Reading an antibody interface with an AsnC/Lrp domain

How does an antibody grip a surface where acids, bases, glutamines and threonines surround a few exposed leucines? Covering polar groups strips them of water, so the binder has to offer them new partners while also fitting against the hydrophobic spots. This is the problem posed by a site of helices and strands on a bacterial protein, the transcription regulator AsnC/Lrp ligand binding domain-containing protein.

The target sequence: MATRAYILIEAAVGKAKPVAEGVANMTFPNARVVSVDAVTGPYDAIALLEGDDLDRVGTAITDGIQQVDGVQRTTTCLVVKLG

The starting antibody Fv: VH: EVQLVESGGGLVQPGGSLRLSCAASGSNIPFSYANWVRQAPGKGLEWVGEIKNKYKSYTTHYAESVKGRFTISRDDSKNSLYLQMNSLKTEDTAVYYCARILTLQIGDEIIKLGLEPWGQGTTVTVSS VL: DIVMTQTPLSLSVTPGQPASISCKSSQSLLGSYGFTNLNWVLQKPGQSPQRLIYEASHRFSGVPDRFSGSGSGTDFTLKISRVEAEDVGVYYCMQNVGLITFGQGTKLEIK

The two are predicted to dock like this:
Amino acid sequence: MATRAYILIEAAVGKAKPVAEGVANMTFPNARVVSVDAVTGPYDAIALLEGDDLDRVGTAITDGIQQVDGVQRTTTCLVVKLG
Amino acid sequence: EVQLVESGGGLVQPGGSLRLSCAASGSNIPFSYANWVRQAPGKGLEWVGEIKNKYKSYTTHYAESVKGRFTISRDDSKNSLYLQMNSLKTEDTAVYYCARILTLQIGDEIIKLGLEPWGQGTTVTVSS
Amino acid sequence: DIVMTQTPLSLSVTPGQPASISCKSSQSLLGSYGFTNLNWVLQKPGQSPQRLIYEASHRFSGVPDRFSGSGSGTDFTLKISRVEAEDVGVYYCMQNVGLITFGQGTKLEIK
Repeated sequence: MATRAYILIEAAVGKAKPVAEGVANMTFPNARVVSVDAVTGPYDAIALLEGDDLDRVGTAITDGIQQVDGVQRTTTCLVVKLG
Repeated sequence: EVQLVESGGGLVQPGGSLRLSCAASGSNIPFSYANWVRQAPGKGLEWVGEIKNKYKSYTTHYAESVKGRFTISRDDSKNSLYLQMNSLKTEDTAVYYCARILTLQIGDEIIKLGLEPWGQGTTVTVSS
Repeated sequence: DIVMTQTPLSLSVTPGQPASISCKSSQSLLGSYGFTNLNWVLQKPGQSPQRLIYEASHRFSGVPDRFSGSGSGTDFTLKISRVEAEDVGVYYCMQNVGLITFGQGTKLEIK
């Protein structure tokens, strides 16, 4: 079963665009960036990740998104099935 | 590939001190919690302590057997963790591993995915 | 602190035969969002520990499907459906509800 998560990204001042671009260009075995957008509001970018399992998604966050220059903090919203 | 490498082990007399280092490469670790785990000769794994990330104010916790004698610190700018060991006892003889814990921050809660990677360990021998 | 108790402490198995290891915790390991804070770790001879199972039953990537975990609450089991020579080592259960604690370890050997 695929694991999906929205990653709420806080970026350094002026870094929202290069962060979103850096995240969009990442690749991983058994995980992918479905989309990423720079946004307005309390966060600077939002990414949607999909991976084979929670381990792959967690690794993509830790060793991928969090390594992009300008990323200061991430918050994870796991997609859940209701019902 | 993320790697952790411990160093600083050696032979020390009871009552002495050593400082262990754990250098990370392949990934920067400032968002990760980190742990020291030890293994006495012929024995099982024993958790020594943890240090949380900057979002938890680098809070530390220790096993009762080392509390007051050991101090964990980190320097995120050097991608490194440290274990300062004071008032060493023969019971502290062990291989010392550092390990990160993968976490998912969900509001005020954290899901912990386990210890990965582990370093190769550094040996501390406390004897007369 | 949460005490983790493994049984057996030693296990000798003929290659191709199943193995089963029990781990019991002194408190429930159920955490936030229904996440069970139980991991299984393997230490092969002469090596650092390596991850096997998270959330009681989920294999980490690269772990062979002959390994399976089960259980909930306080009672957990690791099973190996067909033991291979490469499976020798010491198996630990580990909890991280709060501070990490390990079981005593179960040494698996080949007959």

HC and LC mark the binder's heavy and light chains, numbered sequentially along each chain rather than by an antibody scheme. All structures and outcomes here are computed, and none is measured in a laboratory. Each candidate is made from and compared with the reference, meaning the best design so far.

1. Q: HC Gln105, in CDR-H3, makes a backbone-to-backbone hydrogen bond with target Thr76. Should I expect Gln105 to Ala to leave binding intact, or alter it? A: Alter it, for the worse, by prediction. Alanine only grazes target Thr75 and Thr76, and the hydrogen bond is gone. A longer side chain may help hold the loop's backbone against this strand. The starting design remains the reference.

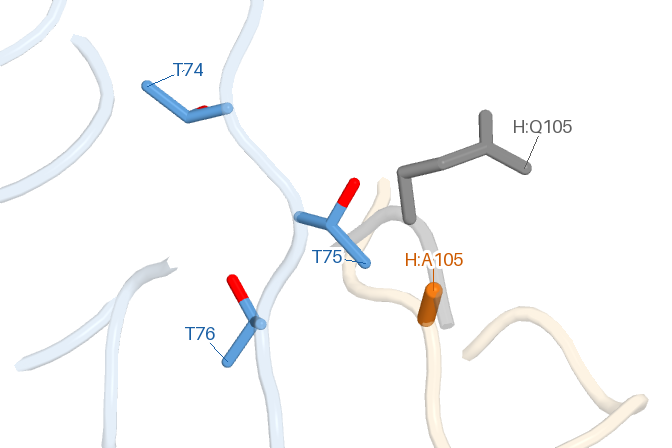
HC Gln105 to Ala beside target Thr74, Thr75 and Thr76, with the old side chain gray, the new one orange and the target's residues blue. Each close-up shows one of several predicted models, with close polar atoms joined by dashes; some don't hold up in repeat predictions, and the text doesn't count them.

2. Q: In CDR-H1, HC Phe31 rests against target Gln66 and Gln72, while HC Ser32 just brushes target Thr62. What do you predict for Phe31 to Met with Ser32 to Asn? A: Probably much weaker engagement. The complex cannot be modelled with confidence, and both changes are dropped. Flexible methionine may replace a flat ring poorly, but the asparagine could also be responsible.

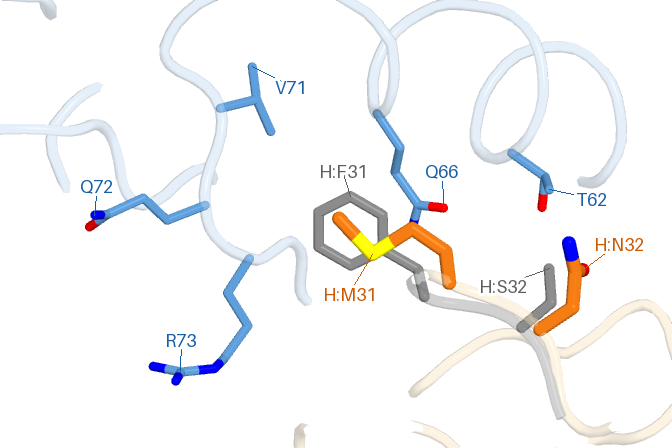
HC Phe31 to Met and Ser32 to Asn, near target Thr62, Gln66 and Gln72.

3. Q: HC Ser27, also in CDR-H1, hydrogen-bonds to target Asp63 and Gln67, and HC Phe31 lies on target Gln66 and Gln72. Does Ser27 to Tyr with Phe31 to Tyr favour or disfavour binding? A: It strongly disfavours predicted binding. No reliable arrangement emerges, and the reference stays. Extra bulk at 27 or the added hydroxyl at 31 might crowd the interface; the pair does not separate them.

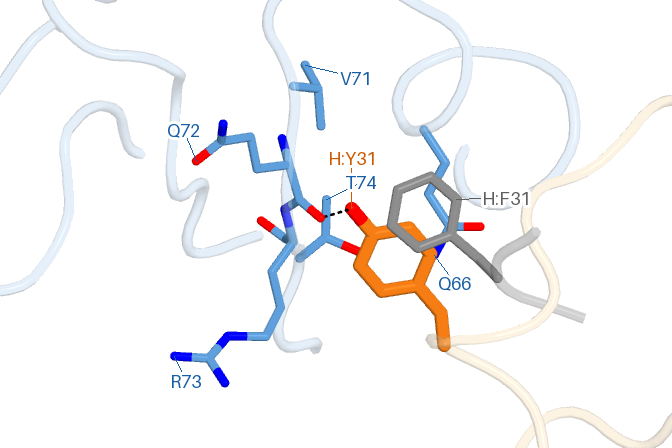
HC Phe31 to Tyr, near target Gln66, Val71 and Gln72.

4. Q: HC Arg100, in CDR-H3, forms a salt bridge with Asp63 on a target helix. Tighter or looser binding after Arg100 to Leu? A: Far looser, as computed. The binder's placement becomes uncertain. Leucine cannot pair with a carboxylate, which probably leaves the acid without a needed partner. Arginine is kept.

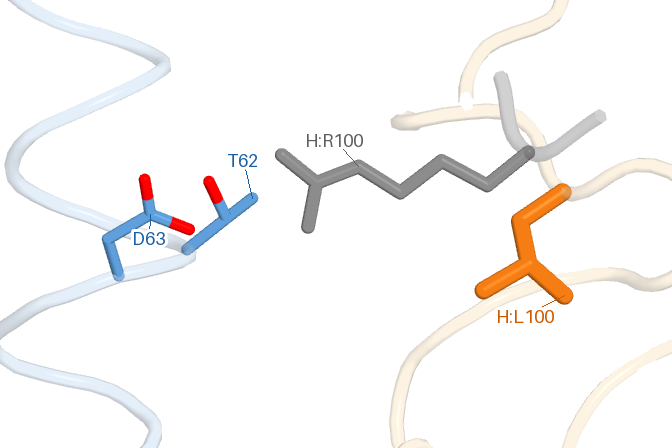
HC Arg100 to Leu, beside target Thr62 and Asp63.

5. Q: HC Ser27 hydrogen-bonds to target Asp63 and Gln67. Should I expect Ser27 to Phe alone to leave binding intact? A: No, predicted binding worsens. The model is too unsure to show new contacts. A large ring plausibly fits badly where a small hydroxyl meets polar partners, and serine stays.

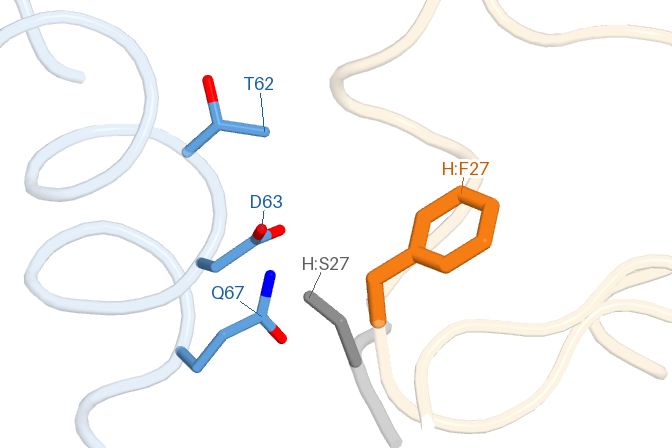
HC Ser27 to Phe, near target Thr62, Asp63 and Gln67.

6. Q: Neither HC Ile29 in CDR-H1 nor LC Asn37 in CDR-L1 touches the target consistently. What follows from HC Ile29 to Phe with LC Asn37 to Tyr? A: Engagement is predicted to be much weaker. There is no dependable structure, and the old contacts do not explain the loss. Either larger side chain might distort the antibody's own loops. Neither is kept.

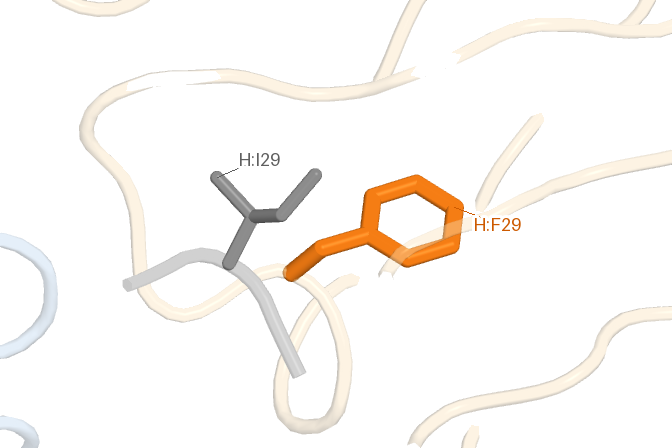
HC Ile29 to Phe, with no target residue close enough to draw.

7. Q: HC Pro30, in CDR-H1, has no lasting contact with the target. Does Pro30 to Arg favour or disfavour binding? A: It favours predicted binding, and this candidate becomes the reference. Arginine hydrogen-bonds to the backbone of target Val71. Meanwhile HC Ser27 and the HC Asn28 side chain lose their bonds to target Gln67, and HC Ile106 leaves target Thr76. The new bond is a tempting explanation, but freeing the loop from proline's constraint may matter more.

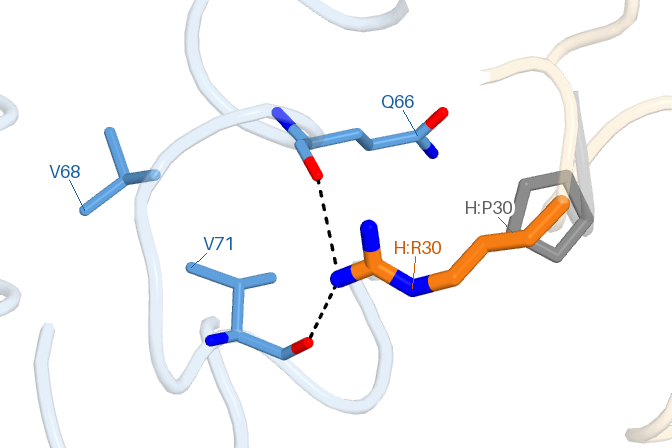
HC Pro30 to Arg, near target Gln66, Val68 and Val71.

8. Q: HC Tyr55, in CDR-H2, leans on target Arg73, and HC Arg100 pairs with target Asp63. Tighter or looser after Tyr55 to Pro with Arg100 to Leu? A: Far looser in the prediction, so the reference stands. The new contacts cannot be assigned. Arg100 to Leu is already very damaging alone and could account for this result, leaving proline's effect unknown.

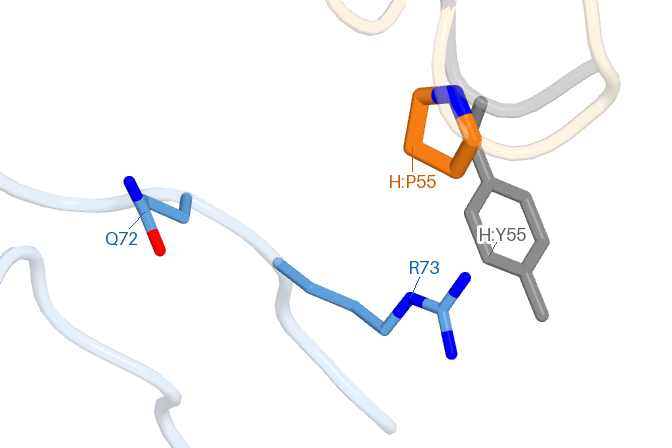
HC Tyr55 to Pro, beside target Gln72 and Arg73.

9. Q: Given its salt bridge to target Asp63, should I expect HC Arg100 to Glu to leave binding intact, or alter it? A: Expect it to be much worse. The prediction settles on no trustworthy complex. Glutamate would set one acid against another, but since neutral leucine also fares badly, losing arginine is the likely common cause. The change is discarded.

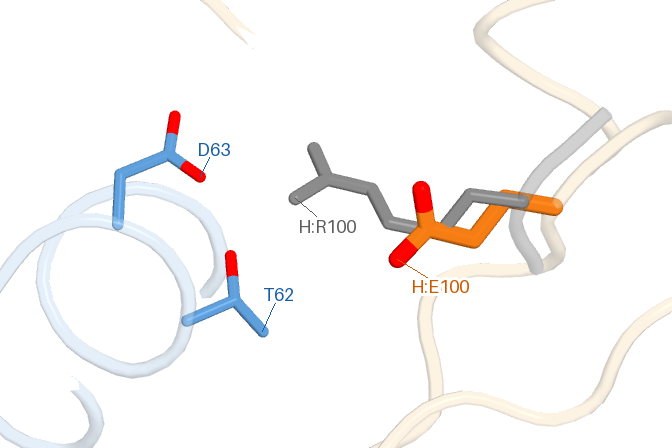
HC Arg100 to Glu, beside target Thr62 and Asp63.

10. Q: HC Gln105 now lies against target Thr75 and keeps its backbone bond to target Thr76. What is the consequence of Gln105 to Glu? A: Stronger predicted engagement, and the change joins Arg30 in the reference. Glutamate preserves the backbone bond and adds a salt bridge to target Arg73. HC Ile106 regains target Thr76, while HC Leu104 parts from target Gly58. Keeping glutamine's length while adding negative charge probably suits a strand that carries an arginine.

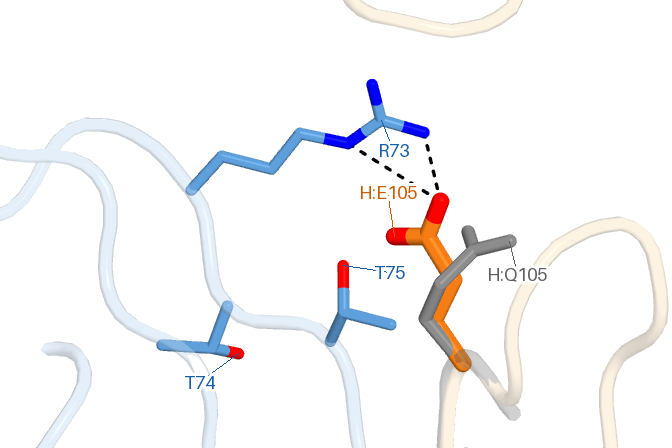
HC Gln105 to Glu, near target Arg73, Thr74 and Thr75.

11. Q: HC Ser27 hydrogen-bonds to target Asp63, and the backbone of HC Asn28 to target Gln67. Does Ser27 to Asn with Asn28 to Leu favour or disfavour binding? A: It heavily disfavours modelled binding and is set aside. The bound geometry is uncertain. Position 27 may need smallness as well as polarity, though leucine at 28 could equally be at fault.

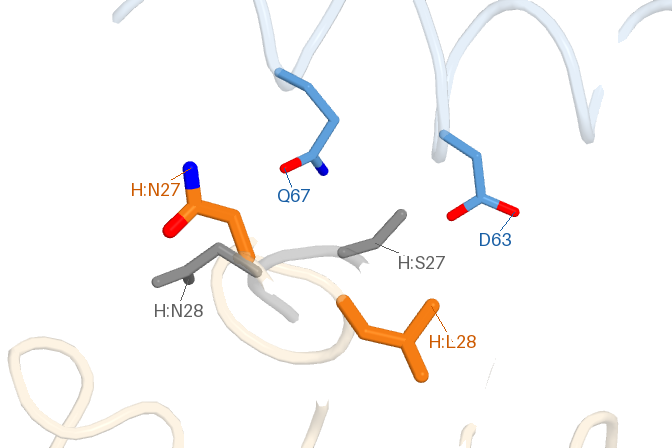
HC Ser27 to Asn and Asn28 to Leu, laid onto the earlier design's pose beside target Asp63 and Gln67.

12. Q: HC Arg30 hydrogen-bonds to the backbone of target Val71. Tighter or looser after Arg30 to Leu? A: Neither, really, by prediction, so arginine stays. Leucine finds no stable contact. HC Ser27 trades its bond to target Asp63 for packing against target Gln67, HC Asn28 regains its side-chain bond to that glutamine, and LC Glu55 nears the like-charged target Asp53. The Val71 bond appears dispensable.

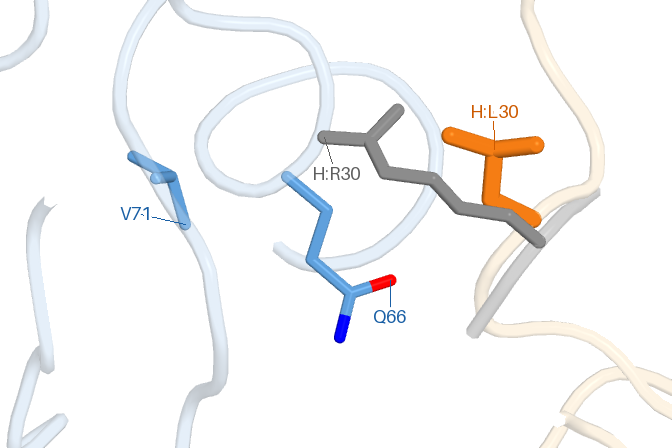
HC Arg30 to Leu, near target Gln66 and Val71.

13. Q: HC Tyr55 hydrogen-bonds to the backbone of target Gln72 and sits against target Arg73. Should I expect Tyr55 to Thr to leave binding intact, or alter it? A: Expect it to stay about intact, with no new reference. Threonine hardly reaches Arg73 and the hydrogen bond disappears, suggesting that the tyrosine's contacts bring little net benefit.

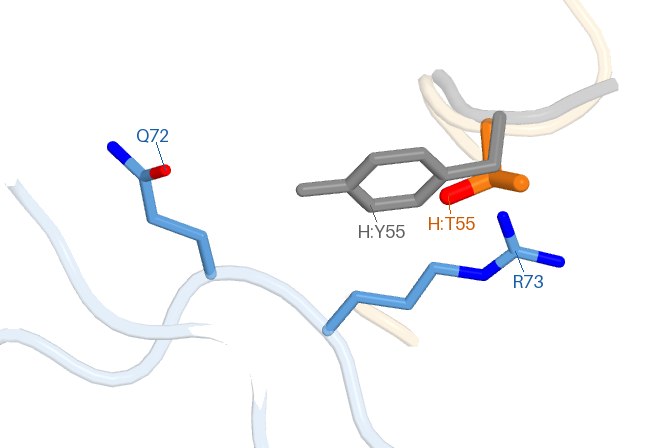
HC Tyr55 to Thr, beside target Gln72 and Arg73.

14. Q: HC Arg30 still bonds to the backbone of target Val71. What do you predict for Arg30 to Lys? A: Probably no real difference in engagement, and the reference holds. Lysine keeps the charge but makes no persistent contact. With arginine, leucine and lysine faring alike, the earlier gain most likely comes from removing proline.

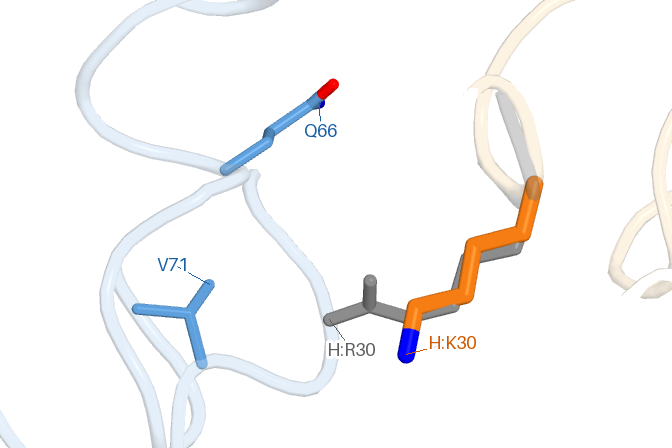
HC Arg30 to Lys, near target Gln66 and Val71.

15. Q: HC Tyr55 meets target Gln72 and Arg73, while HC Leu113, in CDR-H3, presses on target Leu54. Does Tyr55 to Arg with Leu113 to Ile favour or disfavour binding? A: It favours predicted binding, and both changes are carried forward. Arg55 loses the Gln72 bond but lies against Arg73 despite their like charges, and Ile113 touches target Leu54 and Asp55. HC Leu102 gains contact with target Asp55 and Gly58, and LC Tyr54 adds a hydrogen bond to that aspartate. Salt bridges from HC Glu105 to target Arg73 and from LC Arg51 to target Asp55 are lost. A closer fit on the helix may outweigh these costs, but neither change can be credited alone.

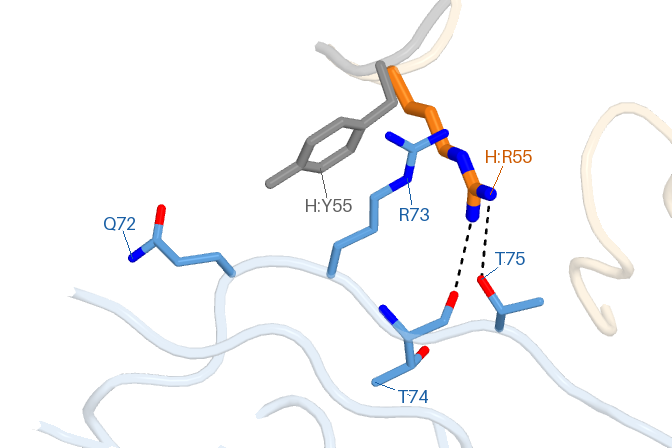
HC Tyr55 to Arg, near target Gln72, Arg73, Thr74 and Thr75.

Candidate 15 is the best overall, with a confidently modelled interface and far better predicted binding than the start. It carries HC Pro30 to Arg, Tyr55 to Arg, Gln105 to Glu and Leu113 to Ile.

Its sequence: VH: EVQLVESGGGLVQPGGSLRLSCAASGSNIRFSYANWVRQAPGKGLEWVGEIKNKRKSYTTHYAESVKGRFTISRDDSKNSLYLQMNSLKTEDTAVYYCARILTLEIGDEIIKIGLEPWGQGTTVTVSS VL: DIVMTQTPLSLSVTPGQPASISCKSSQSLLGSYGFTNLNWVLQKPGQSPQRLIYEASHRFSGVPDRFSGSGSGTDFTLKISRVEAEDVGVYYCMQNVGLITFGQGTKLEIK

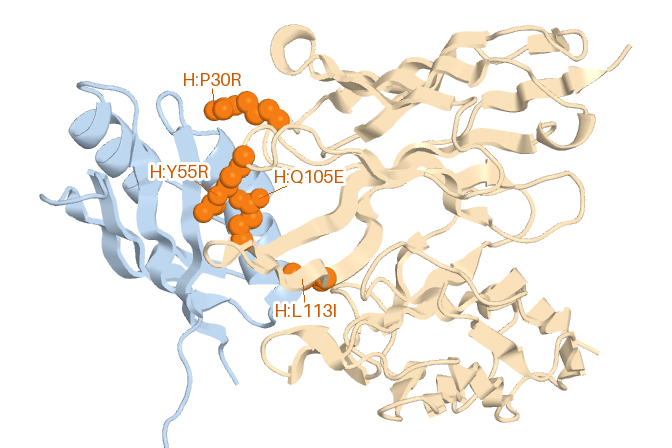
The whole final complex, with the target pale blue, the binder pale orange and side chains that differ from the start as orange spheres.

What does this target want from a binder? The predictions most clearly favour arginine at HC 100, facing target Asp63, and a small polar serine at HC 27, beside target Asp63 and Gln67. At HC 105, whose backbone pairs with target Thr76, they prefer glutamate to glutamine and glutamine to alanine, although the glutamate's salt bridge does not persist. In the best model, HC Leu104 and Ile113 and LC Phe35 and Tyr54 surround target Leu54 with aliphatic and aromatic side chains. HC Phe31 also seems worth keeping, though it is only ever changed as part of a pair.

There is more freedom at HC 30, where arginine, lysine and leucine all serve, and at HC 55, which needs no ring. The predictions argue against proline at HC 30, a hydrophobic or acidic residue at HC 100, bulk at HC 27, and enlarging HC 29 and LC 37 together, even though neither makes steady contact with the target.